# Mutational study of a minibinder against a hydrogenase maturation protease

The binder covered a surface made largely of loops on hydrogenase 2 maturation protease from Eubacteriales. One loop presented a run of leucines, a second offered phenylalanine and leucine among polar neighbours, and a strand contributed an aspartate.

The target sequence, possibly one domain of the protein, was: MEKVTVLGIGNLLLKDDGIGIHVIDHLKELEYDSNYNVELIDGGTCILDLLDVFMQNERIIVLDSIKGGHEPGTIYKLTPEELGTYIKSTTSLHDVQVLDILRDAKYLGFDPEVVIIGIEPEEITFDLELSPMIKGTIPKIIDVINEELNIEIA

The starting design, a helical minibinder of 68 residues, was: SKITKEEYEEYLKNYHRLAREFVKIVKKYELKEELLGLGFSQEETNEILDEMFRAYARSKGLKFLEEQ

Predicted complex (target, then binder):
């Protein structure tokens, strides 16, 4: 298994916008960074300070909340190019910042393989807890991550 | 200069603690409901509360990384 960096981003204070951070916490509890060749990063809202992550790693999975216009709990698996064309009129600040950082890294000579795993939120309001529906999607999100990592789970 | 992994983890721990404290204040005083009742949108309310959180956290000594 090649090394993969899993980066969770989002605003933990805005309920389902924090899904990427919550998934990182789950993966840490499952000891993915001990059991697999995986690095787990809680990026929070510090996206613009994360250029080093995109310059120093060859394969990155980004976990984020994405308002793609489908029902809550929908899981997206997108390349950066697909992200840029998919959510033009509903682009969140997080998505724009990810695209900006990737452009900057590429300008500096770095072209990591990036996959964005996005989750459609149910509710964006000031609260630390995921909605029950979005919390319930975490096992499916981890299944998608396992597919990207080529991990066969019994 | 760069922050160490251990310093970043300590930052996150403090951020999360202050976030939990602030969310309790928001709920206790129904600040979301008051702002919405004043006619702010959900998005505007979220932005106002985030700025209030940042002021609260700074008053408790947190130095936000994105502001360095």

All structures and outcomes reflect a computational model's assessment of the interface, and none was measured in the laboratory. A script chose the mutations, and each design was compared with the current lead, the best design up to that point.

## 1. L49V

Binder Leu49, in helix 3, lay against target Phe126. Predicted binding was greatly diminished by L49V. The model could not place the variant with confidence, perhaps because valine was too short to support the aromatic ring.

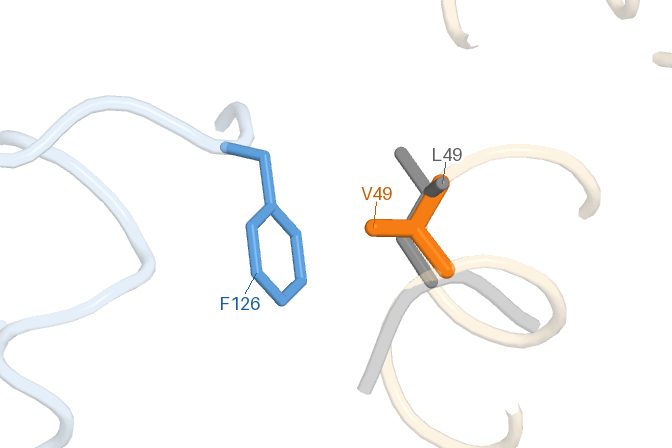
L49V beside target Phe126, with the old side chain gray, the new one orange and target residues blue. In every panel, a dashed line is a polar contact in that particular model; the text follows the consensus of the predictions, so the two can differ.

## 2. L62M

Binder Leu62, in a loop, had no persistent target contact. L62M was predicted to preserve affinity. Methionine was equally unengaged, although binder Tyr8 and Tyr11 now met target Ile47 and binder Leu65 left target Cys46.

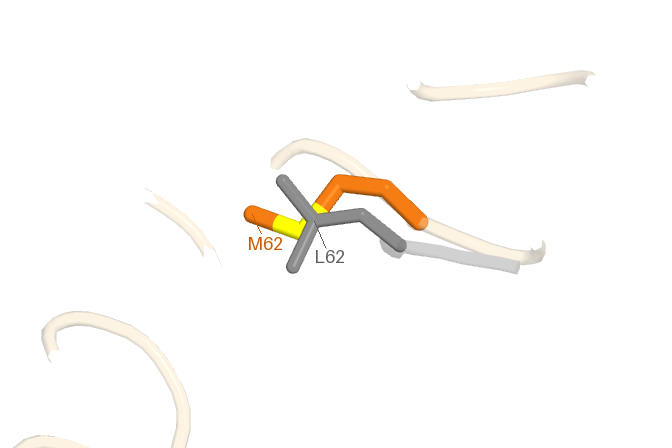
L62M, with no target residue near enough to show.

## 3. Q42I/N46T

In binder helix 3, Gln42 rested on and hydrogen-bonded to target Thr125, while Asn46 touched target Leu14 and hydrogen-bonded to the Ile124 backbone. According to the model, Q42I/N46T sharply decreased binding. No reliable binding arrangement emerged. Losing both amides may have loosened the hold on this loop, but their contributions could not be separated here.

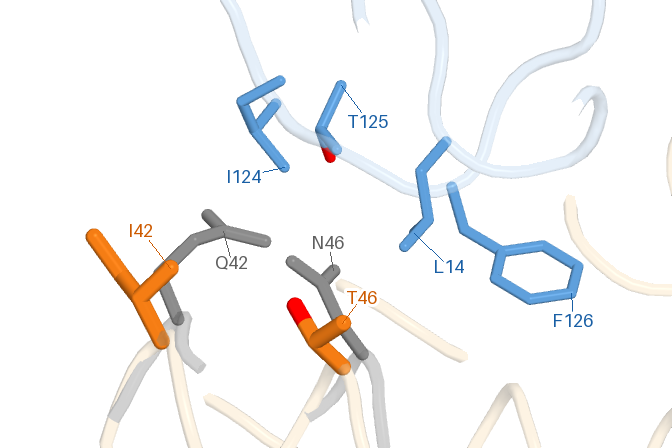
Q42I/N46T, overlaid on the earlier pose, with target Leu14, Ile124, Thr125 and Phe126.

## 4. E66R

Binder loop residue Glu66 grazed target Thr45, Cys46 and Asp49. E66R left an equally good predicted binder. Arginine lay against target Leu48 but formed no salt bridge with Asp49, which may explain why reversing the charge brought nothing.

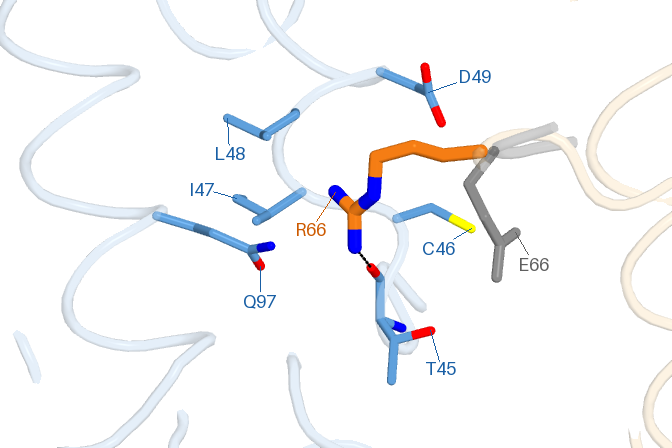
E66R near target Thr45, Cys46, Leu48 and Asp49.

## 5. L18N/K60Q

Neither Leu18 in binder helix 1 nor Lys60 in helix 3 engaged the target consistently. For L18N/K60Q, binding was expected to be stronger, and this design became the current lead. Neither new residue made a lasting contact, and binder Leu65 lost target Cys46. The contacts did not explain the gain, and neither mutation could be credited alone.

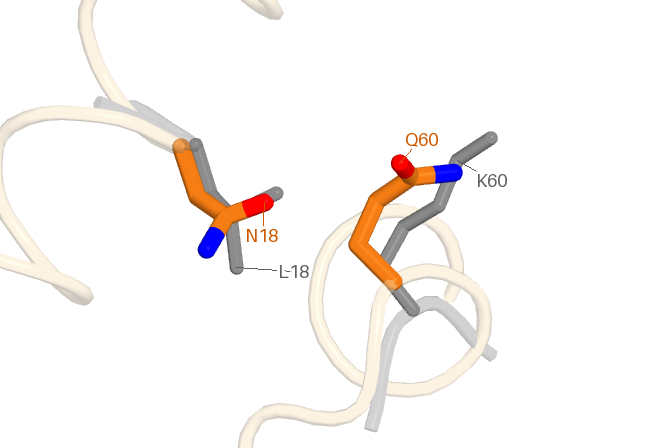
L18N/K60Q, with no target residue within drawing range.

## 6. E66D

In the current lead, binder Glu66 only brushed target Ile47. Predicted binding was unaffected by E66D. Aspartate skimmed target Thr45 instead, again suggesting a peripheral position. Binder Asn46 lost its hydrogen bond to the target Ile124 backbone at no evident cost.

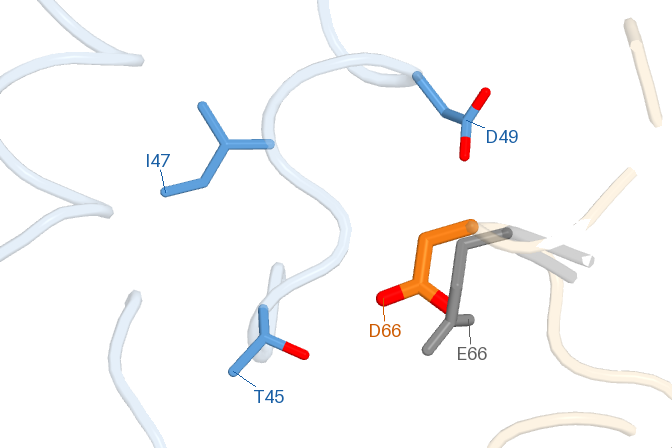
E66D near target Thr45, Ile47 and Asp49.

## 7. L62M

Binder Leu62 still lacked a stable target contact. On this background, L62M was predicted to maintain affinity. Methionine likewise found no partner.

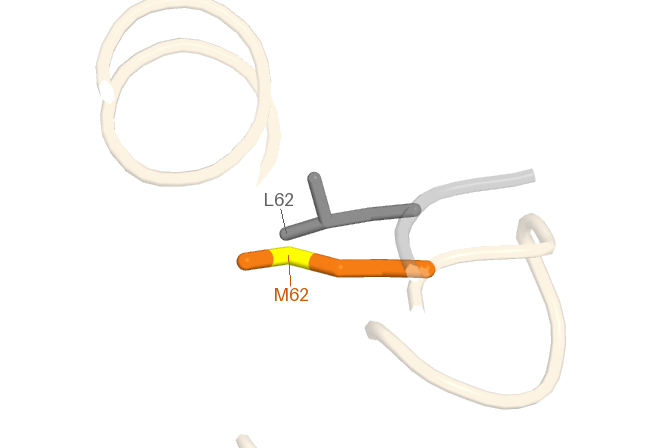
L62M, without any target residue close by.

## 8. D50L

Binder Asp50, in helix 3, made only glancing contact with target Asn11, Leu13 and Phe126. According to the model, D50L increased binding, and it was carried forward. Leucine nestled against target Leu13, Leu14 and Phe126, probably replacing a charge that was costly to bury with a surface suited to these nonpolar neighbours. Binder Leu65 regained target Cys46, while binder Lys32 and Gln42 lost their hydrogen bonds to target Thr125.

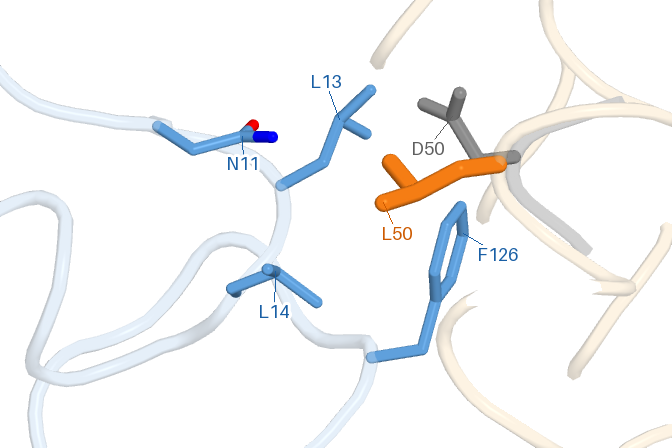
D50L among target Asn11, Leu13, Leu14 and Phe126.

## 9. L62M

With Leu50 in place, binder Leu62 remained clear of the target. L62M left the design a comparable binder in the prediction. Methionine stayed uninvolved, and a new hydrogen bond from binder His16 to target Asp42 brought no evident benefit.

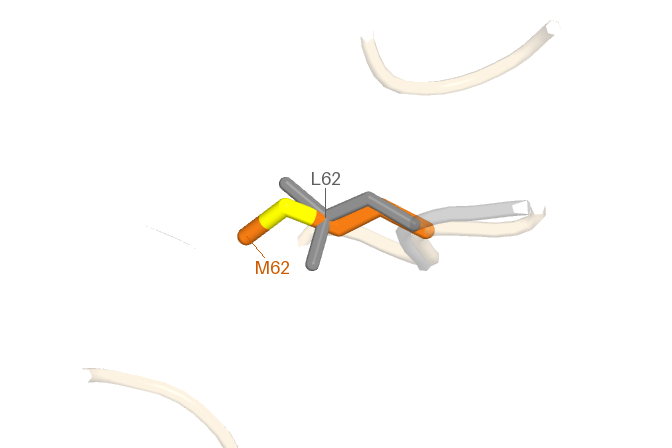
L62M, with no target residue in the immediate vicinity.

## 10. Y15I/L65W

Binder Tyr15, in helix 1, lightly touched target Asn11, Leu13 and Thr45, and loop residue Leu65 rested on target Cys46. For Y15I/L65W, binding was expected to be weaker than the current lead's. Ile15 had no regular partner, Trp65 lay on target Ile47, and binder Ala19 gained target Leu128. Either the lost reach of tyrosine or the bulk of tryptophan could have been responsible.

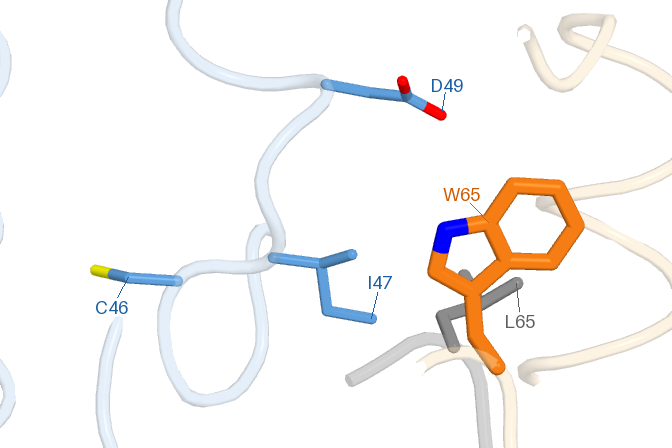
L65W near target Cys46, Ile47 and Asp49.

## 11. Y11F/K27R

In binder helix 1, Tyr11 lay against target Cys46 and Lys27 formed a salt bridge with target Asp127. Modelled binding was severely diminished by Y11F/K27R. The binder adopted a different pose, in which neither new residue held the target. Both mutations were chemically conservative, so the lost hydroxyl or the altered shape of the positive group may have mattered, but neither was tested alone.

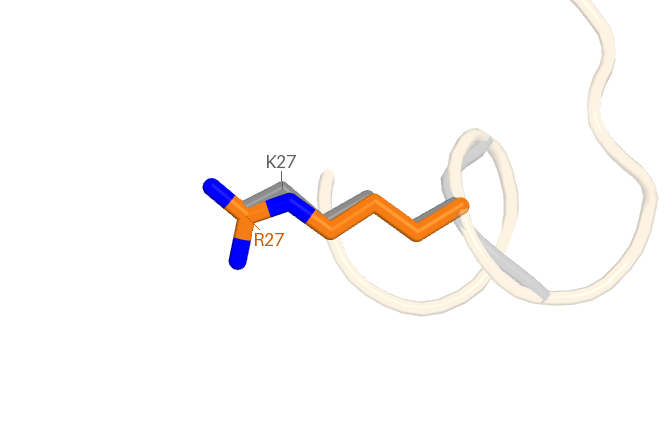
K27R, with the earlier binder overlaid on the variant's pose and no target residue near enough to draw.

## 12. Q42I

Binder Gln42 now rested on target Thr125 without a hydrogen bond. Q42I was predicted to preserve affinity. Isoleucine only grazed target Ile124. Binder Lys32 exchanged its packing on target Phe126 for a hydrogen bond to Thr125, and binder Tyr8 lost a bond to the target Gly43 backbone. This tolerance pointed to N46T, or the combination, as the problem in design 3, although the background had since changed.

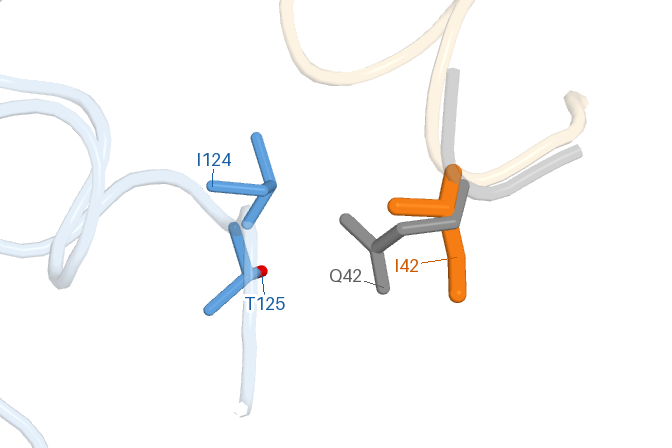
Q42I beside target Ile124 and Thr125.

## 13. L50H

Binder Leu50 sat against target Leu13, Leu14 and Phe126. According to the model, L50H decreased binding. Histidine, like the original aspartate, merely brushed target Asn11, Leu13 and Phe126, suggesting that this site preferred a nonpolar side chain. Restored hydrogen bonds to target Thr125 and a new salt bridge between binder Lys2 and target Asp52 did not compensate.

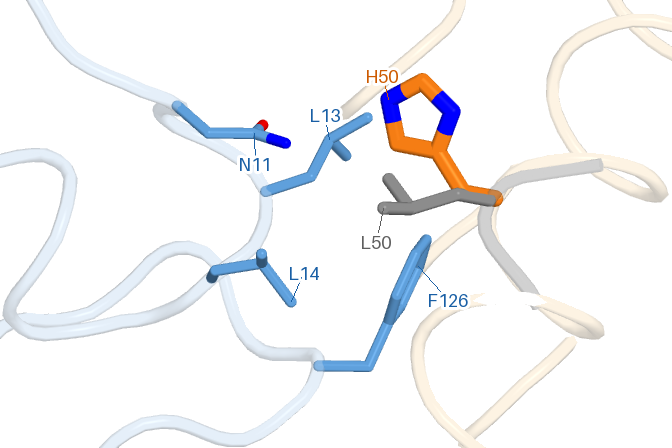
L50H among target Asn11, Leu13, Leu14 and Phe126.

## 14. H16R

Binder His16, in helix 1, was in marginal contact with target Leu12 and Asp42. H16R made the design a stronger predicted binder, and it became the current lead. Arginine lay along target Leu12 and formed salt bridges with target Asp25 and Asp42. Its length and positive charge probably let it serve both acids while covering the leucine. Binder Ala19 also gained target Leu128, whereas binder Tyr8 lost its bond to the target Gly43 backbone.

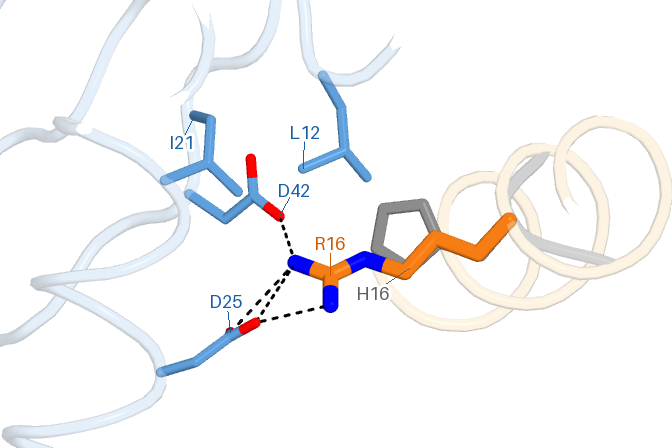
H16R with target Leu12, Ile21, Asp25 and Asp42.

## 15. Y15I/L65W

Binder Tyr15 still skimmed target Asn11 and Leu13, and binder Leu65 lay on target Cys46. For Y15I/L65W on this background, binding was expected to be weaker. Neither replacement kept a consistent target contact, a plausible cause that again could not be assigned to one mutation.

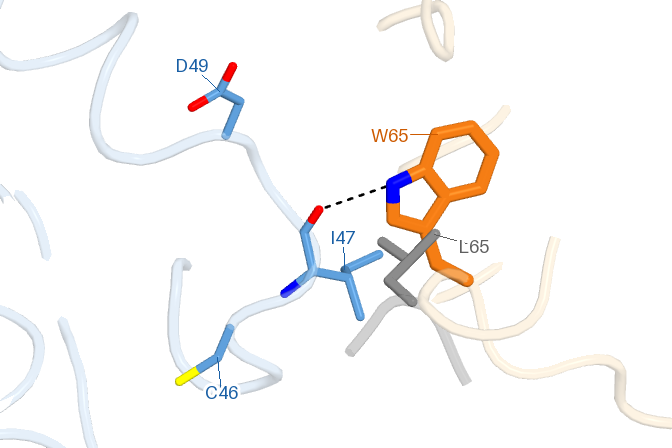
L65W, shown with target Cys46, Ile47 and Asp49.

## 16. L49Y

Binder Leu49 continued to rest on target Phe126. Predicted binding was diminished by L49Y. Tyrosine kept that contact and binder Val23 gained it, but binder Val26 and Lys32 no longer lay against the ring. Together with the valine result, this suggested a space fitted to leucine, which tyrosine overfilled.

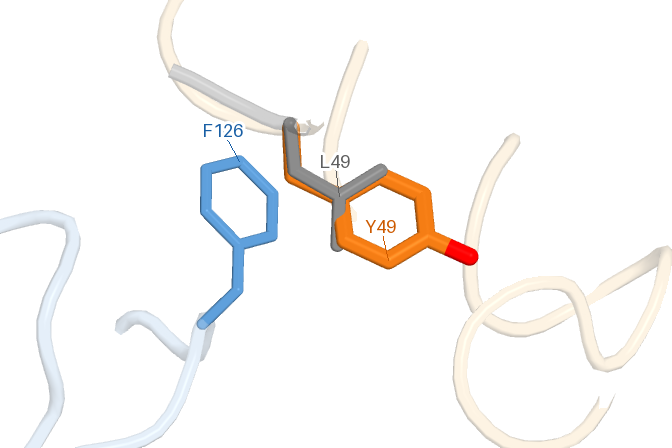
L49Y beside target Phe126.

## 17. K2N

Binder Lys2, in the N-terminal loop, had no lasting target contact. K2N was predicted to leave affinity unchanged. Asparagine made none either, so the charge here appeared dispensable.

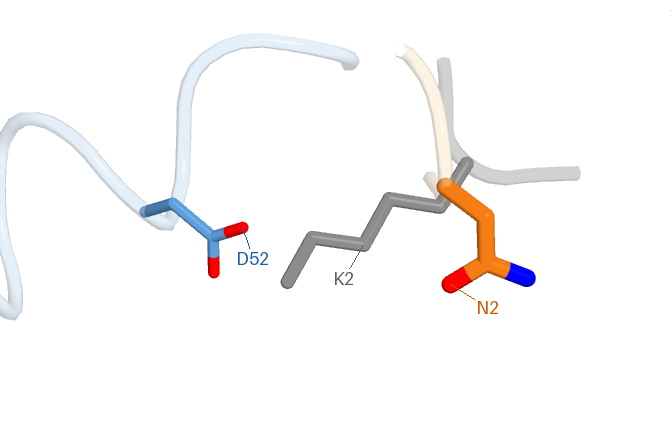
K2N near target Asp52.

## 18. V26F

Binder Val26, in helix 1, touched target Phe126. According to the model, V26F decreased binding. Phenylalanine still met the ring, but binder Lys32 lost both its packing and its backbone hydrogen bond there, probably through crowding.

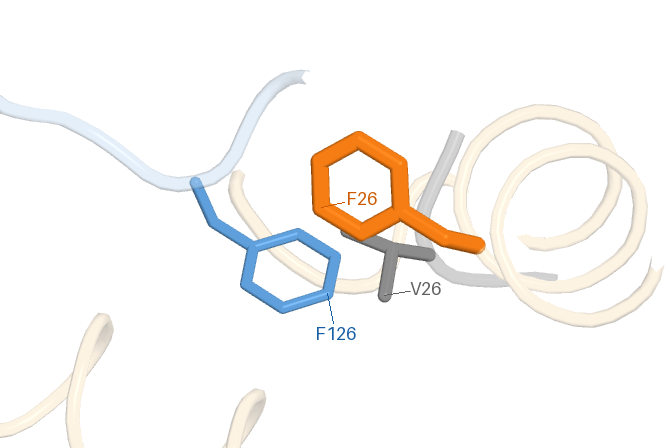
V26F beside target Phe126.

## 19. K32I

Binder Lys32, in helix 2, lay on target Phe126 and hydrogen-bonded to its backbone. K32I left an equally good predicted binder. Isoleucine kept the packing without the bond, suggesting that nonpolar contact sufficed here.

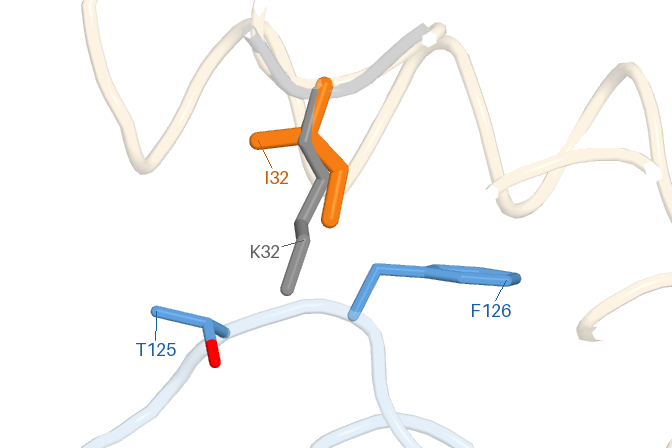
K32I beside target Thr125 and Phe126.

## The best design and the target's preferences

Design 14, carrying H16R/L18N/D50L/K60Q, was the best overall. It was predicted to bind far better than the starting design, through a confidently modelled interface.

Its sequence was: SKITKEEYEEYLKNYRRNAREFVKIVKKYELKEELLGLGFSQEETNEILLEMFRAYARSQGLKFLEEQ

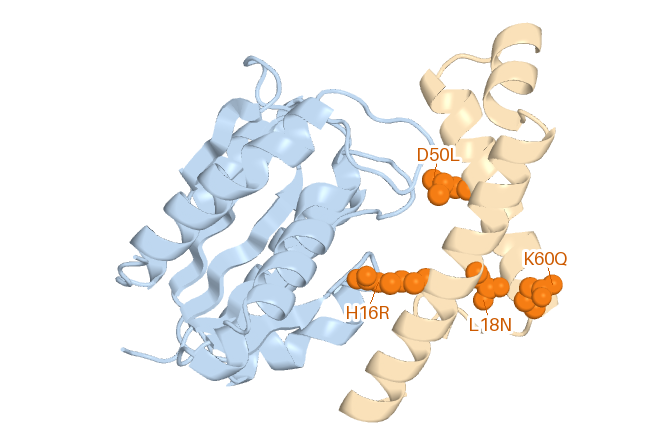
The final complex, with the target pale blue, the binder pale orange and side chains that differ from the start as orange spheres.

The predictions favored a close nonpolar fit around target Phe126 and the adjoining leucines. Binder Phe22, Val26, Lys32, Leu49 and Leu50 surrounded the ring, Leu50 also reached target Leu13 and Leu14, and Ala19, Arg20, Val23 and Phe53 helped cover target Leu13 and Leu128. Leucine was preferred at binder positions 49 and 50 and valine at 26, while 32 accepted lysine or isoleucine. Binder position 16 favored a long, positively charged side chain spanning target Asp25 and Asp42.

The predictions also supported retaining binder Asn46 against the target's loop backbone, Lys27 opposite target Asp127, and Tyr11, Tyr15 and Leu65, although these were changed only in pairs. Binder positions 2, 42, 62 and 66 tolerated the single mutations tried. The changes to avoid were aspartate or histidine at binder position 50, a smaller side chain at 49, and aromatic bulk at 26 or 49.